Scientist: The target is bacterial translation initiation factor IF-1: MAKEENIEVQGTILETLPNAMFRVELENGQVILAYVSGKMRMHFIKILPGDKVTIELSPYDLTKGRITYRFK

The starting minibinder is: DKEAEKFIKKATKIMKKKLAKARKKVKNKKDGKKLMKKFKKLENAFNQAMSSGKKFDLKFLKKVFKRSVKILDRYIQ

In silico complex, binder last:
């Protein structure tokens, strides 16, 4: 019951926020709040405004997501 | 735009039916109250996306619908 399938989208980082949070603009123009995955944090991946990212959105709250990959 | 409106109508009708079936299936389970809250969150997110469909592209709305149905189908079957 805890396993759920997330909705994968792409977006661009607009700004950094405290506590490893980010404001991200999705391809459709929607701006969401996203946090960095624990794996990316453990590998010291830095995310800056303008970076393109892959985000997993929760089907239970489409305004929040988890950043899982940063494009170069 | 007419394509998105047609999709939204059809998807909302299907979603309403599946939500009703899933709620009925879990109502008497031990964790049924927790699952009912989860389905309410799913319903709210789905409705918000579909009511803002003119801002979201059809590809995104289809992703939301397909994922929501897949989640509910776990409990209907």
């Amino acid at each position: 019951m805890a396993k759920e399938e997330n909705i994968e989208v792409q977006g661009t980082i607009l700004e950094t926020l405290p506590n490893a949070m980010f404001r991200v603009e999705l391809e459709n123009g929607q701006v969401i709040l996203a946090y960095v995955s624990g794996k990316m944090r453990m590998h010291f991946i830095k995310i800056l405004p303008g970076d393109k990212v892959t985000i997993e959105l929760s089907p239970y709250d489409l305004t929040k997501g988890r950043i899982t990959y940063r494009f170069k | 735009d007419k394509e998105a409106e047609k999709f939204i109508k059809k998807a909302t009708k299907i979603m309403k039916k599946k939500l009703a079936k899933a709620r009925k299936k879990v109502k008497n389970k031990k964790d049924g109250k927790k699952l009912m809250k989860k389905f309410k969150k799913l319903e709210n997110a789905f409705n918000q996306a579909m009511s803002s469909g003119k801002k979201f592209d059809l590809k995104f709305l289809k992703k939301v619908f397909k994922r929501s149905v897949k989640i509910l189908d776990r409990y209907i079957q």

All structures and binding effects discussed here are computed predictions, not measurements.

What does the binder mutation Q48F do?

Colleague: The ranking is essentially unchanged, so the starting design stays. On binder helix 2, Q48 only grazes target T63, whereas the phenylalanine rests against it. Meanwhile, binder R67 and K70 lose their salt bridges to target E5, which may cancel any gain.

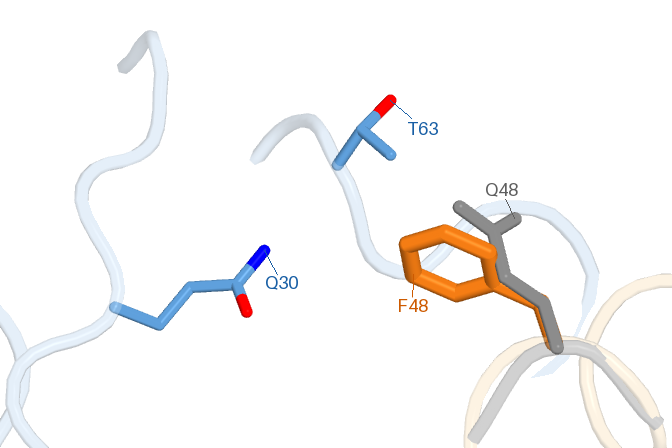
Q48F near target Q30 and T63, with the old side chain in gray, the new one in orange and target residues in blue. Here and below, any dashes link polar atoms that lie close in one sampled model; some don't hold up in repeat predictions, and the text doesn't count them.

Scientist: What about A45L, on the same helix?

Colleague: It ranks far lower and is dropped. The binder's alanine nestles against target Y60 and L62, but with leucine there is no reliable bound arrangement. The space probably cannot take the larger side chain.

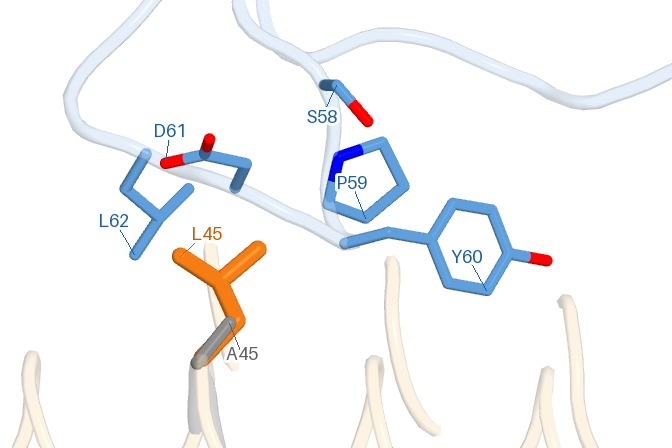
A45L beside target Y60, D61 and L62.

Scientist: How do G53K, K59R and F60I fare together?

Colleague: They are predicted to improve binding, giving the best design so far. On binder helix 3, I60 keeps the phenylalanine's contact with target V9 but not L57, and R59 brushes target E27, an acidic partner suited to arginine. Binder loop position 53 has no lasting contact either way. Binder K63 also stops packing against target I7, and binder K70 loses its salt bridge to target E5, so the contacts don't readily explain the gain, and no single mutation can be credited.

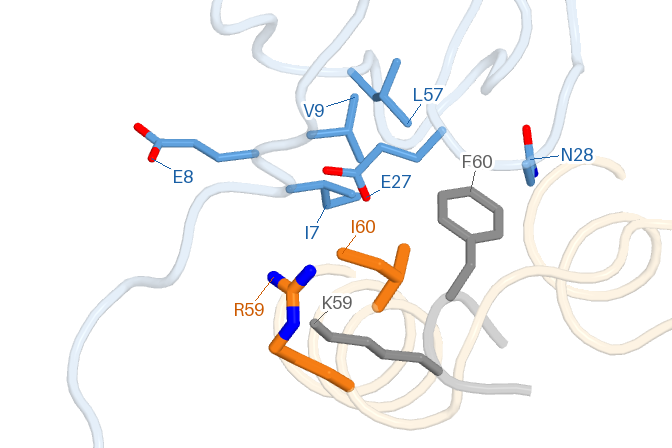
F60I and K59R with target V9, E27 and L57.

Scientist: From that design, what happens with A45R, F56L and I71Q?

Colleague: The variant is far inferior by the score and is discarded. Beforehand, binder A45 meets target Y60, binder F56 meets target N28 and L57, and binder I71 meets target P59. Afterwards, the binder cannot be placed with confidence. Crowding at 45 and lost hydrophobic surface on helix 3 are both plausible causes.

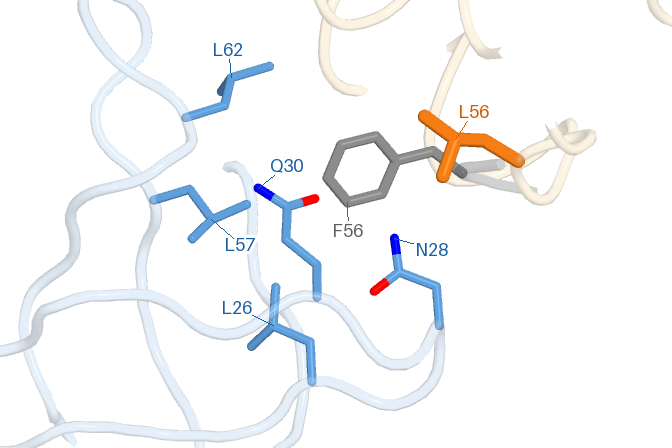
F56L near target N28 and L57.

Scientist: And K38M, A45M and I71L?

Colleague: These are expected to hurt greatly, and none is kept. Binder K38, on helix 2, skims target Y60, while binder A45 and I71 sit against target Y60 and P59, respectively. The replacements are all hydrophobic, yet no dependable complex emerges. Bulk at 45 is a suspect, given A45L, but this step doesn't isolate it.

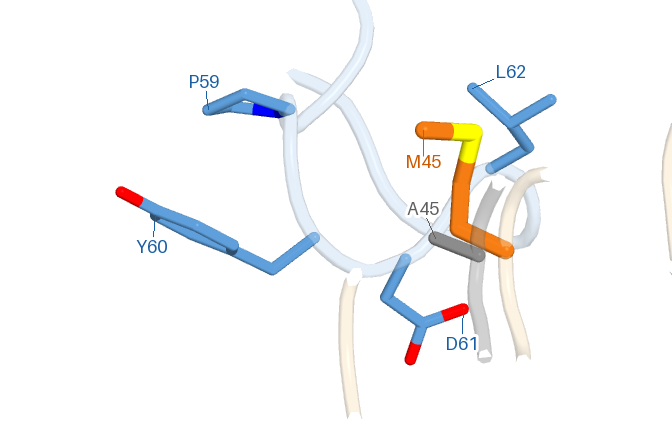
A45M with target P59, Y60 and L62.

Scientist: What comes of F56Y, R59E and I71K?

Colleague: This combination ranks much lower, its placement is uncertain, and it is set aside. It adds a hydroxyl to the ring beside target N28 and L57, puts an acid near target E27, and brings a charge to the contact with target P59. Charge repulsion or burial of polar groups could contribute.

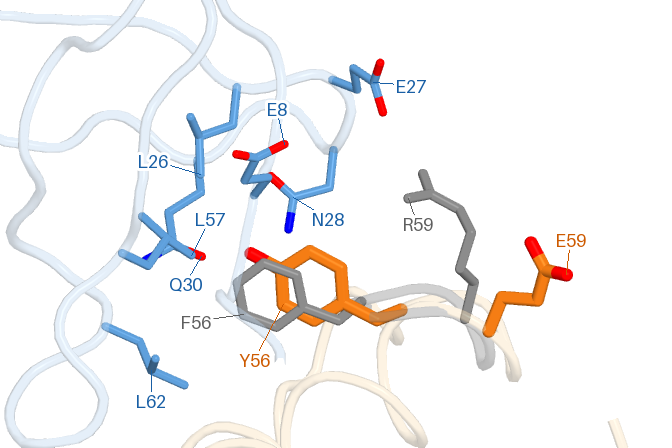
F56Y and R59E near target E27, N28 and L57.

Scientist: Suppose the mutations are L42Q, F56L and R59K.

Colleague: They are predicted to impair binding severely, so the best design so far stands. Binder L42, on helix 2, lies against the rings of target P59 and Y60, which polar glutamine may suit poorly. The other mutations alter side chains facing target N28, L57 and E27. There is no trustworthy pose, and the effects cannot be separated.

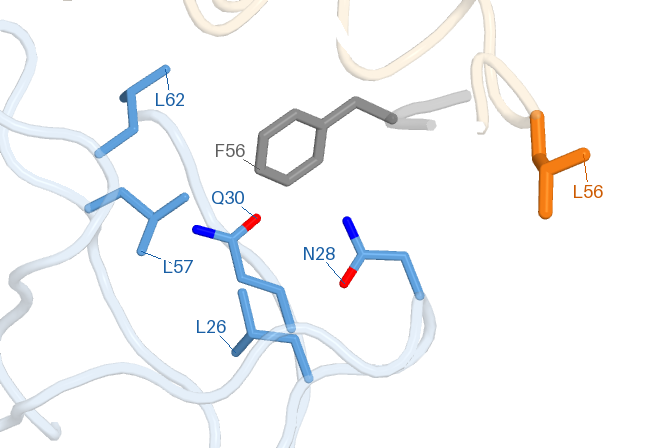
F56L with target L26, N28 and L57.

Scientist: How does the step with A45D, A49M and K70T turn out?

Colleague: It ranks far lower and isn't carried forward. Binder D45 contacts target L62 instead of Y60 and sits near target D61, where the like charges probably repel. Binder M49 makes only glancing contacts, and T70 loses the lysine's contact with target E4. The binder shifts, gaining a salt bridge from its K41 to target D61 and packing with target Q30 and V9. However, binder K41 and L42 both leave target Y60, and L42 also leaves target P59, apparently a poor exchange.

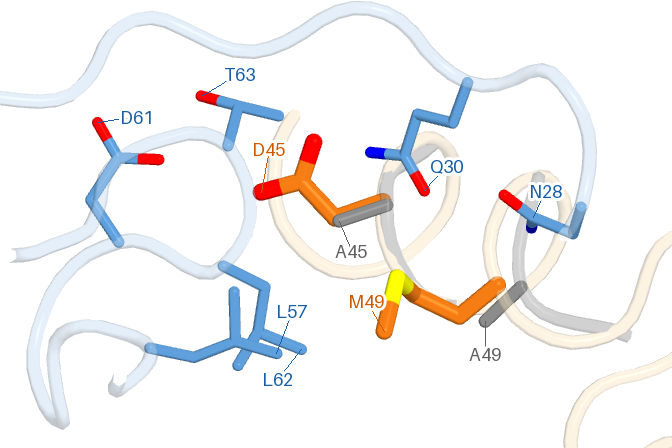
A45D and A49M among target N28, Q30, D61 and L62.

Scientist: What about A45I, A49G and K63R?

Colleague: By the score, the result is far inferior, and it is rejected. Binder A45 starts against target Y60, with light contacts from binder A49 to target L62 and from binder K63 to target E5 through E8. The variant has no convincing docked position. Isoleucine may crowd the interface, and glycine may loosen helix 2.

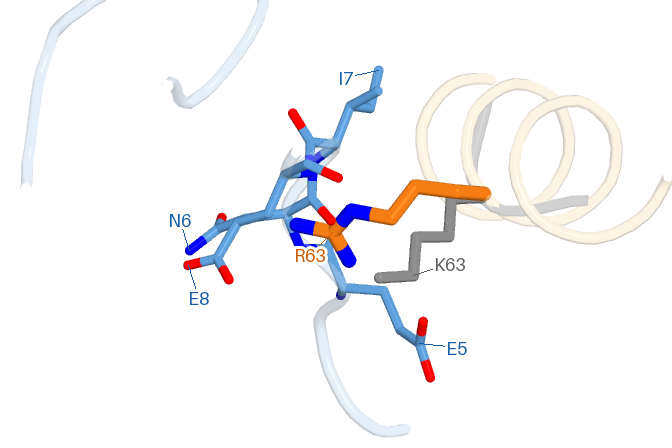
K63R alongside target E5, N6, I7 and E8.

Scientist: And K55Y, F56Q and V64W?

Colleague: They are expected to hurt badly and are left behind. Binder V64, on helix 3, fits against target I7 and L62, where tryptophan may be too large. Glutamine also removes the ring next to target N28 and L57, while binder loop residue K55 only grazes target N28 to begin with. The new complex is too uncertain to show which change matters.

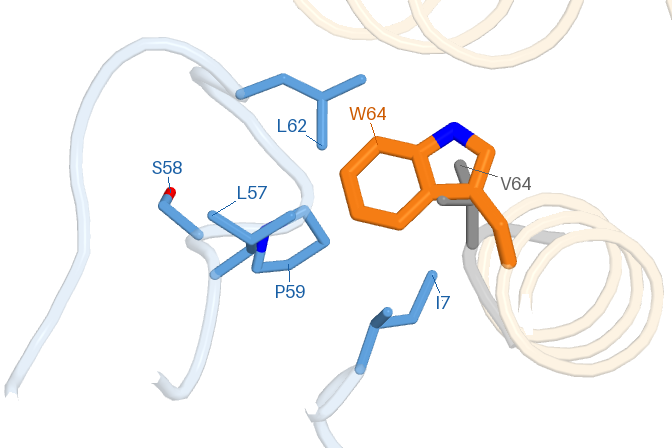
V64W near target I7, P59 and L62.

Scientist: What does I71K do alone?

Colleague: It ranks much lower, so isoleucine stays. The lysine keeps the contact with target P59, adds target Y60 and forms a salt bridge with target E4. Elsewhere, though, binder L42 loses target P59 and binder V64 loses target L62. The new charge pair seems not to compensate for disturbed hydrophobic packing.

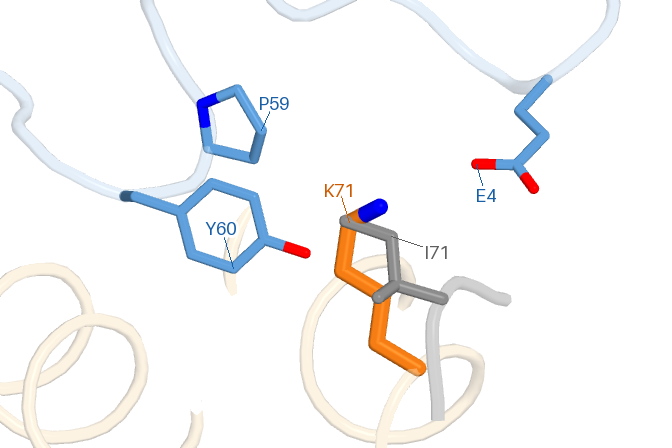
I71K with target E4, P59 and Y60.

Scientist: How about S52G, in the loop between helices 2 and 3?

Colleague: It is superior by the score and becomes the best design so far. Neither serine nor glycine holds a steady contact with the target, so contacts don't explain it. Glycine allows backbone angles that other residues disfavor, which might ease the turn between the helices.

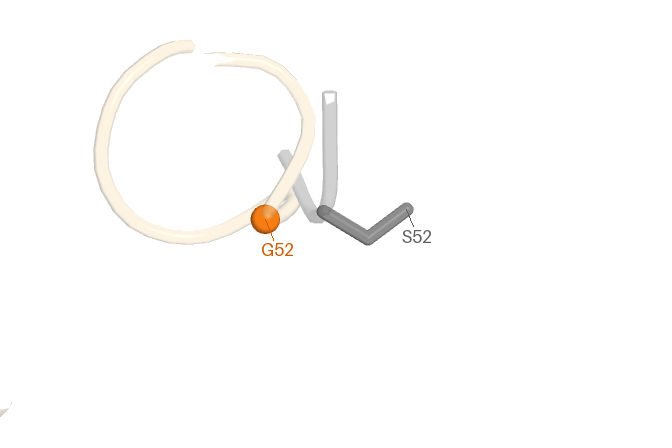
S52G in the binder, with no target residue close enough to be drawn.

Scientist: What does Q48F do in this background?

Colleague: Here it is predicted to impair binding, and glutamine is retained. Binder Q48 has no persistent target contact, whereas phenylalanine lies against target L62 and T63. That added packing doesn't account for the decline. The same mutation is neutral in the starting design, so its effect appears to depend on the surrounding sequence.

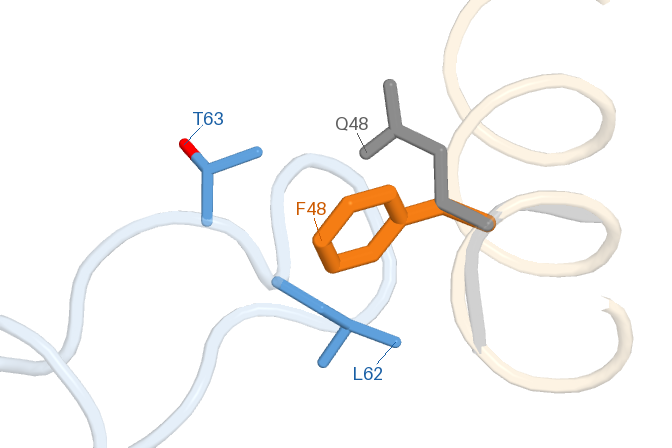
Q48F beside target L62 and T63.

Scientist: What follows from K41D, F56N and D57A?

Colleague: They are expected to help, and all three enter the best design so far. Binder D41, on helix 2, keeps the lysine's contact with target Y60. Binder position 56 moves from target N28 and L57 to E27, and binder A57 settles against target N28, where the aspartate had no steady contact.

The pose shifts as well. Binder A45 trades target Y60 for L62, and target Q30 gains a backbone hydrogen bond with binder Q48 and a hydrogen bond with binder S51. Binder K54 loses its backbone hydrogen bond to target N28, and binder V64 leaves target I7. A better fit along target E27 to Q30 may explain the gain, but the credit belongs to the set.

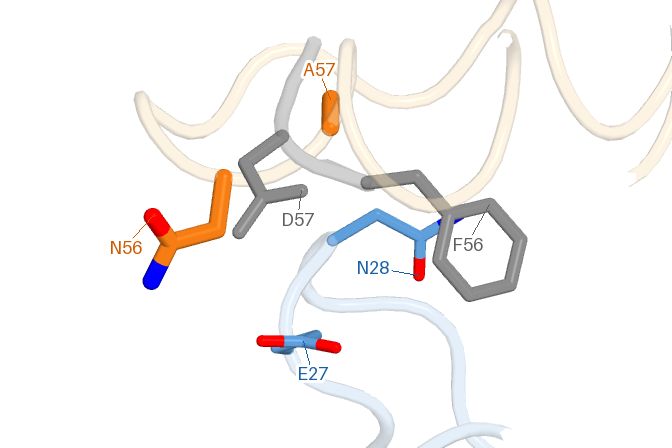
F56N and D57A with target E27 and N28.

Scientist: From there, what about N56K?

Colleague: It ranks far lower, and asparagine stays. Binder N56 rests against target E27, so lysine might seem a natural charge partner, yet the variant has no reliable bound pose. The contacts leave this unexplained, although a long, positive side chain may fit poorly near the binder's own K54, K55 and R59.

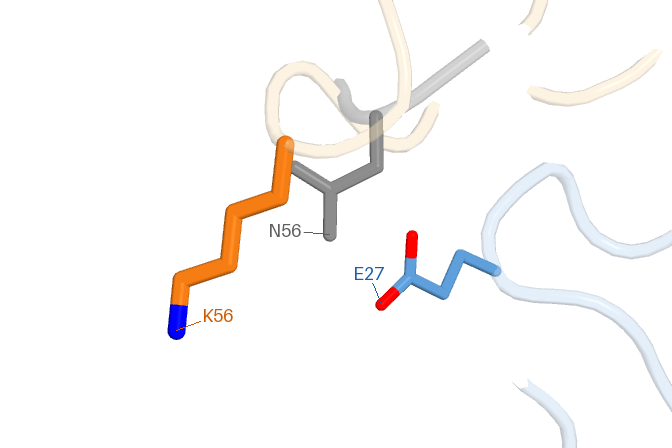
N56K next to target E27.

Scientist: And L42V?

Colleague: That is predicted to impair binding sharply, so leucine is kept. Binder L42 spans target P59 and Y60, while valine reaches only Y60, and binder I71 also loses its contact with target E5. Leucine's extra reach probably matters, and valine is also less favorable in a helix.

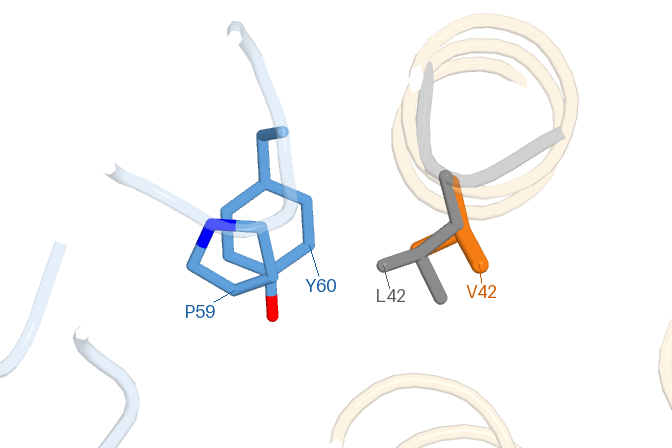
L42V beside target P59 and Y60.

Scientist: How do D41E, A49G and N56D fare?

Colleague: They are far inferior by the score and are not adopted. Before the change, binder D41 touches target Y60, binder A49 skims target N28 and L62, and binder N56 meets target E27. Afterwards, no placement is dependable. Aspartate could repel target E27 and glycine could weaken the helix, but neither is tested alone.

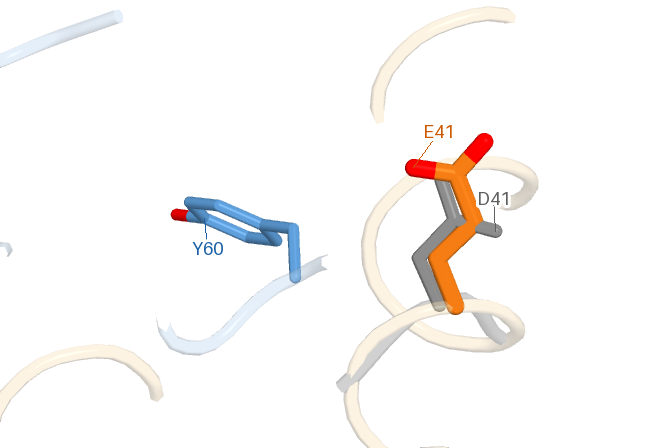
D41E near target Y60.

Scientist: What does A57N do?

Colleague: It is expected to hurt considerably, so alanine remains. Binder A57 sits against target N28, and with asparagine the complex can no longer be modelled confidently. A small, helix-favoring side chain may suit this spot better than a larger polar one.

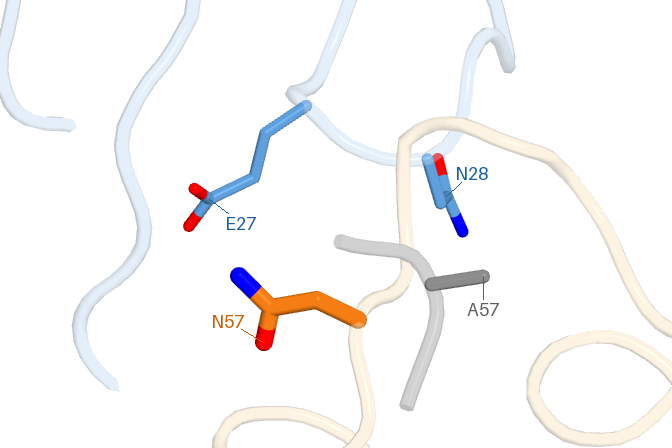
A57N with target E27 and N28.

Scientist: Which design is best overall?

Colleague: The one carrying K41D, S52G, G53K, F56N, D57A, K59R and F60I. It ranks far higher than the start, and its interface is predicted with confidence. Its sequence is: DKEAEKFIKKATKIMKKKLAKARKKVKNKKDGKKLMKKFKDLENAFNQAMSGKKKNALRILKKVFKRSVKILDRYIQ

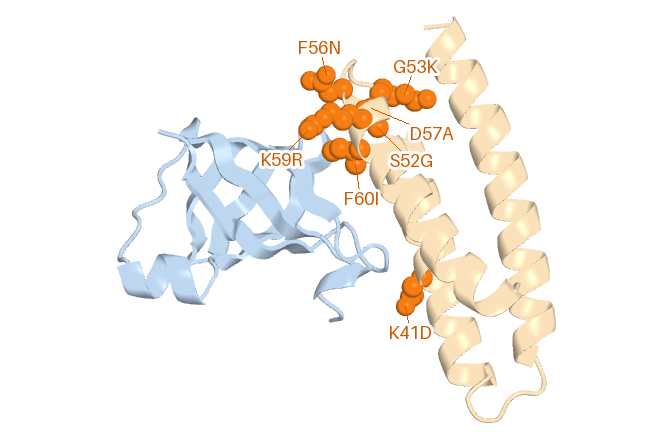
The whole final complex, with the target in pale blue, the binder in pale orange and side chains that differ from the start as orange spheres.

Scientist: What does this target want from a binder?

Colleague: The predictions favor closely fitted hydrophobic packing around target P59, Y60 and L62. Single mutations give the clearest evidence: the binder does best with leucine's reach at 42, a small alanine at 45 and nonpolar isoleucine at 71. Binder K38 and D41 also lie against target Y60, binder V64 covers target L62, and binder I60 meets target V9 and L26 through N28, though none of these is tested alone.

Along target E25 to Q30, they favor compact binder residues, N56 and A57, with glycine at 52 in the adjoining loop. Polar contacts surround them: binder Q48 and S51 hydrogen-bond to target Q30, and binder K54 and R59 form salt bridges with target E25 and E27, respectively. Near the target's acidic N-terminal stretch, the model uses basic side chains. Binder K63 hydrogen-bonds to the backbone of target E8, binder R67 to that of target E4 and E5, and binder R74 pairs with target E5.

On the binder, the predictions argue against enlarging 45 or 57, shortening 42, and placing lysine at 56 or 71, while phenylalanine at 48 offers no benefit. Glycine at 49, tryptophan at 64 and acids at 45, 56 or 59 are also suspect, but appear only in combinations. An added contact or salt bridge is not enough to predict better binding, especially when it disturbs the packing already in place.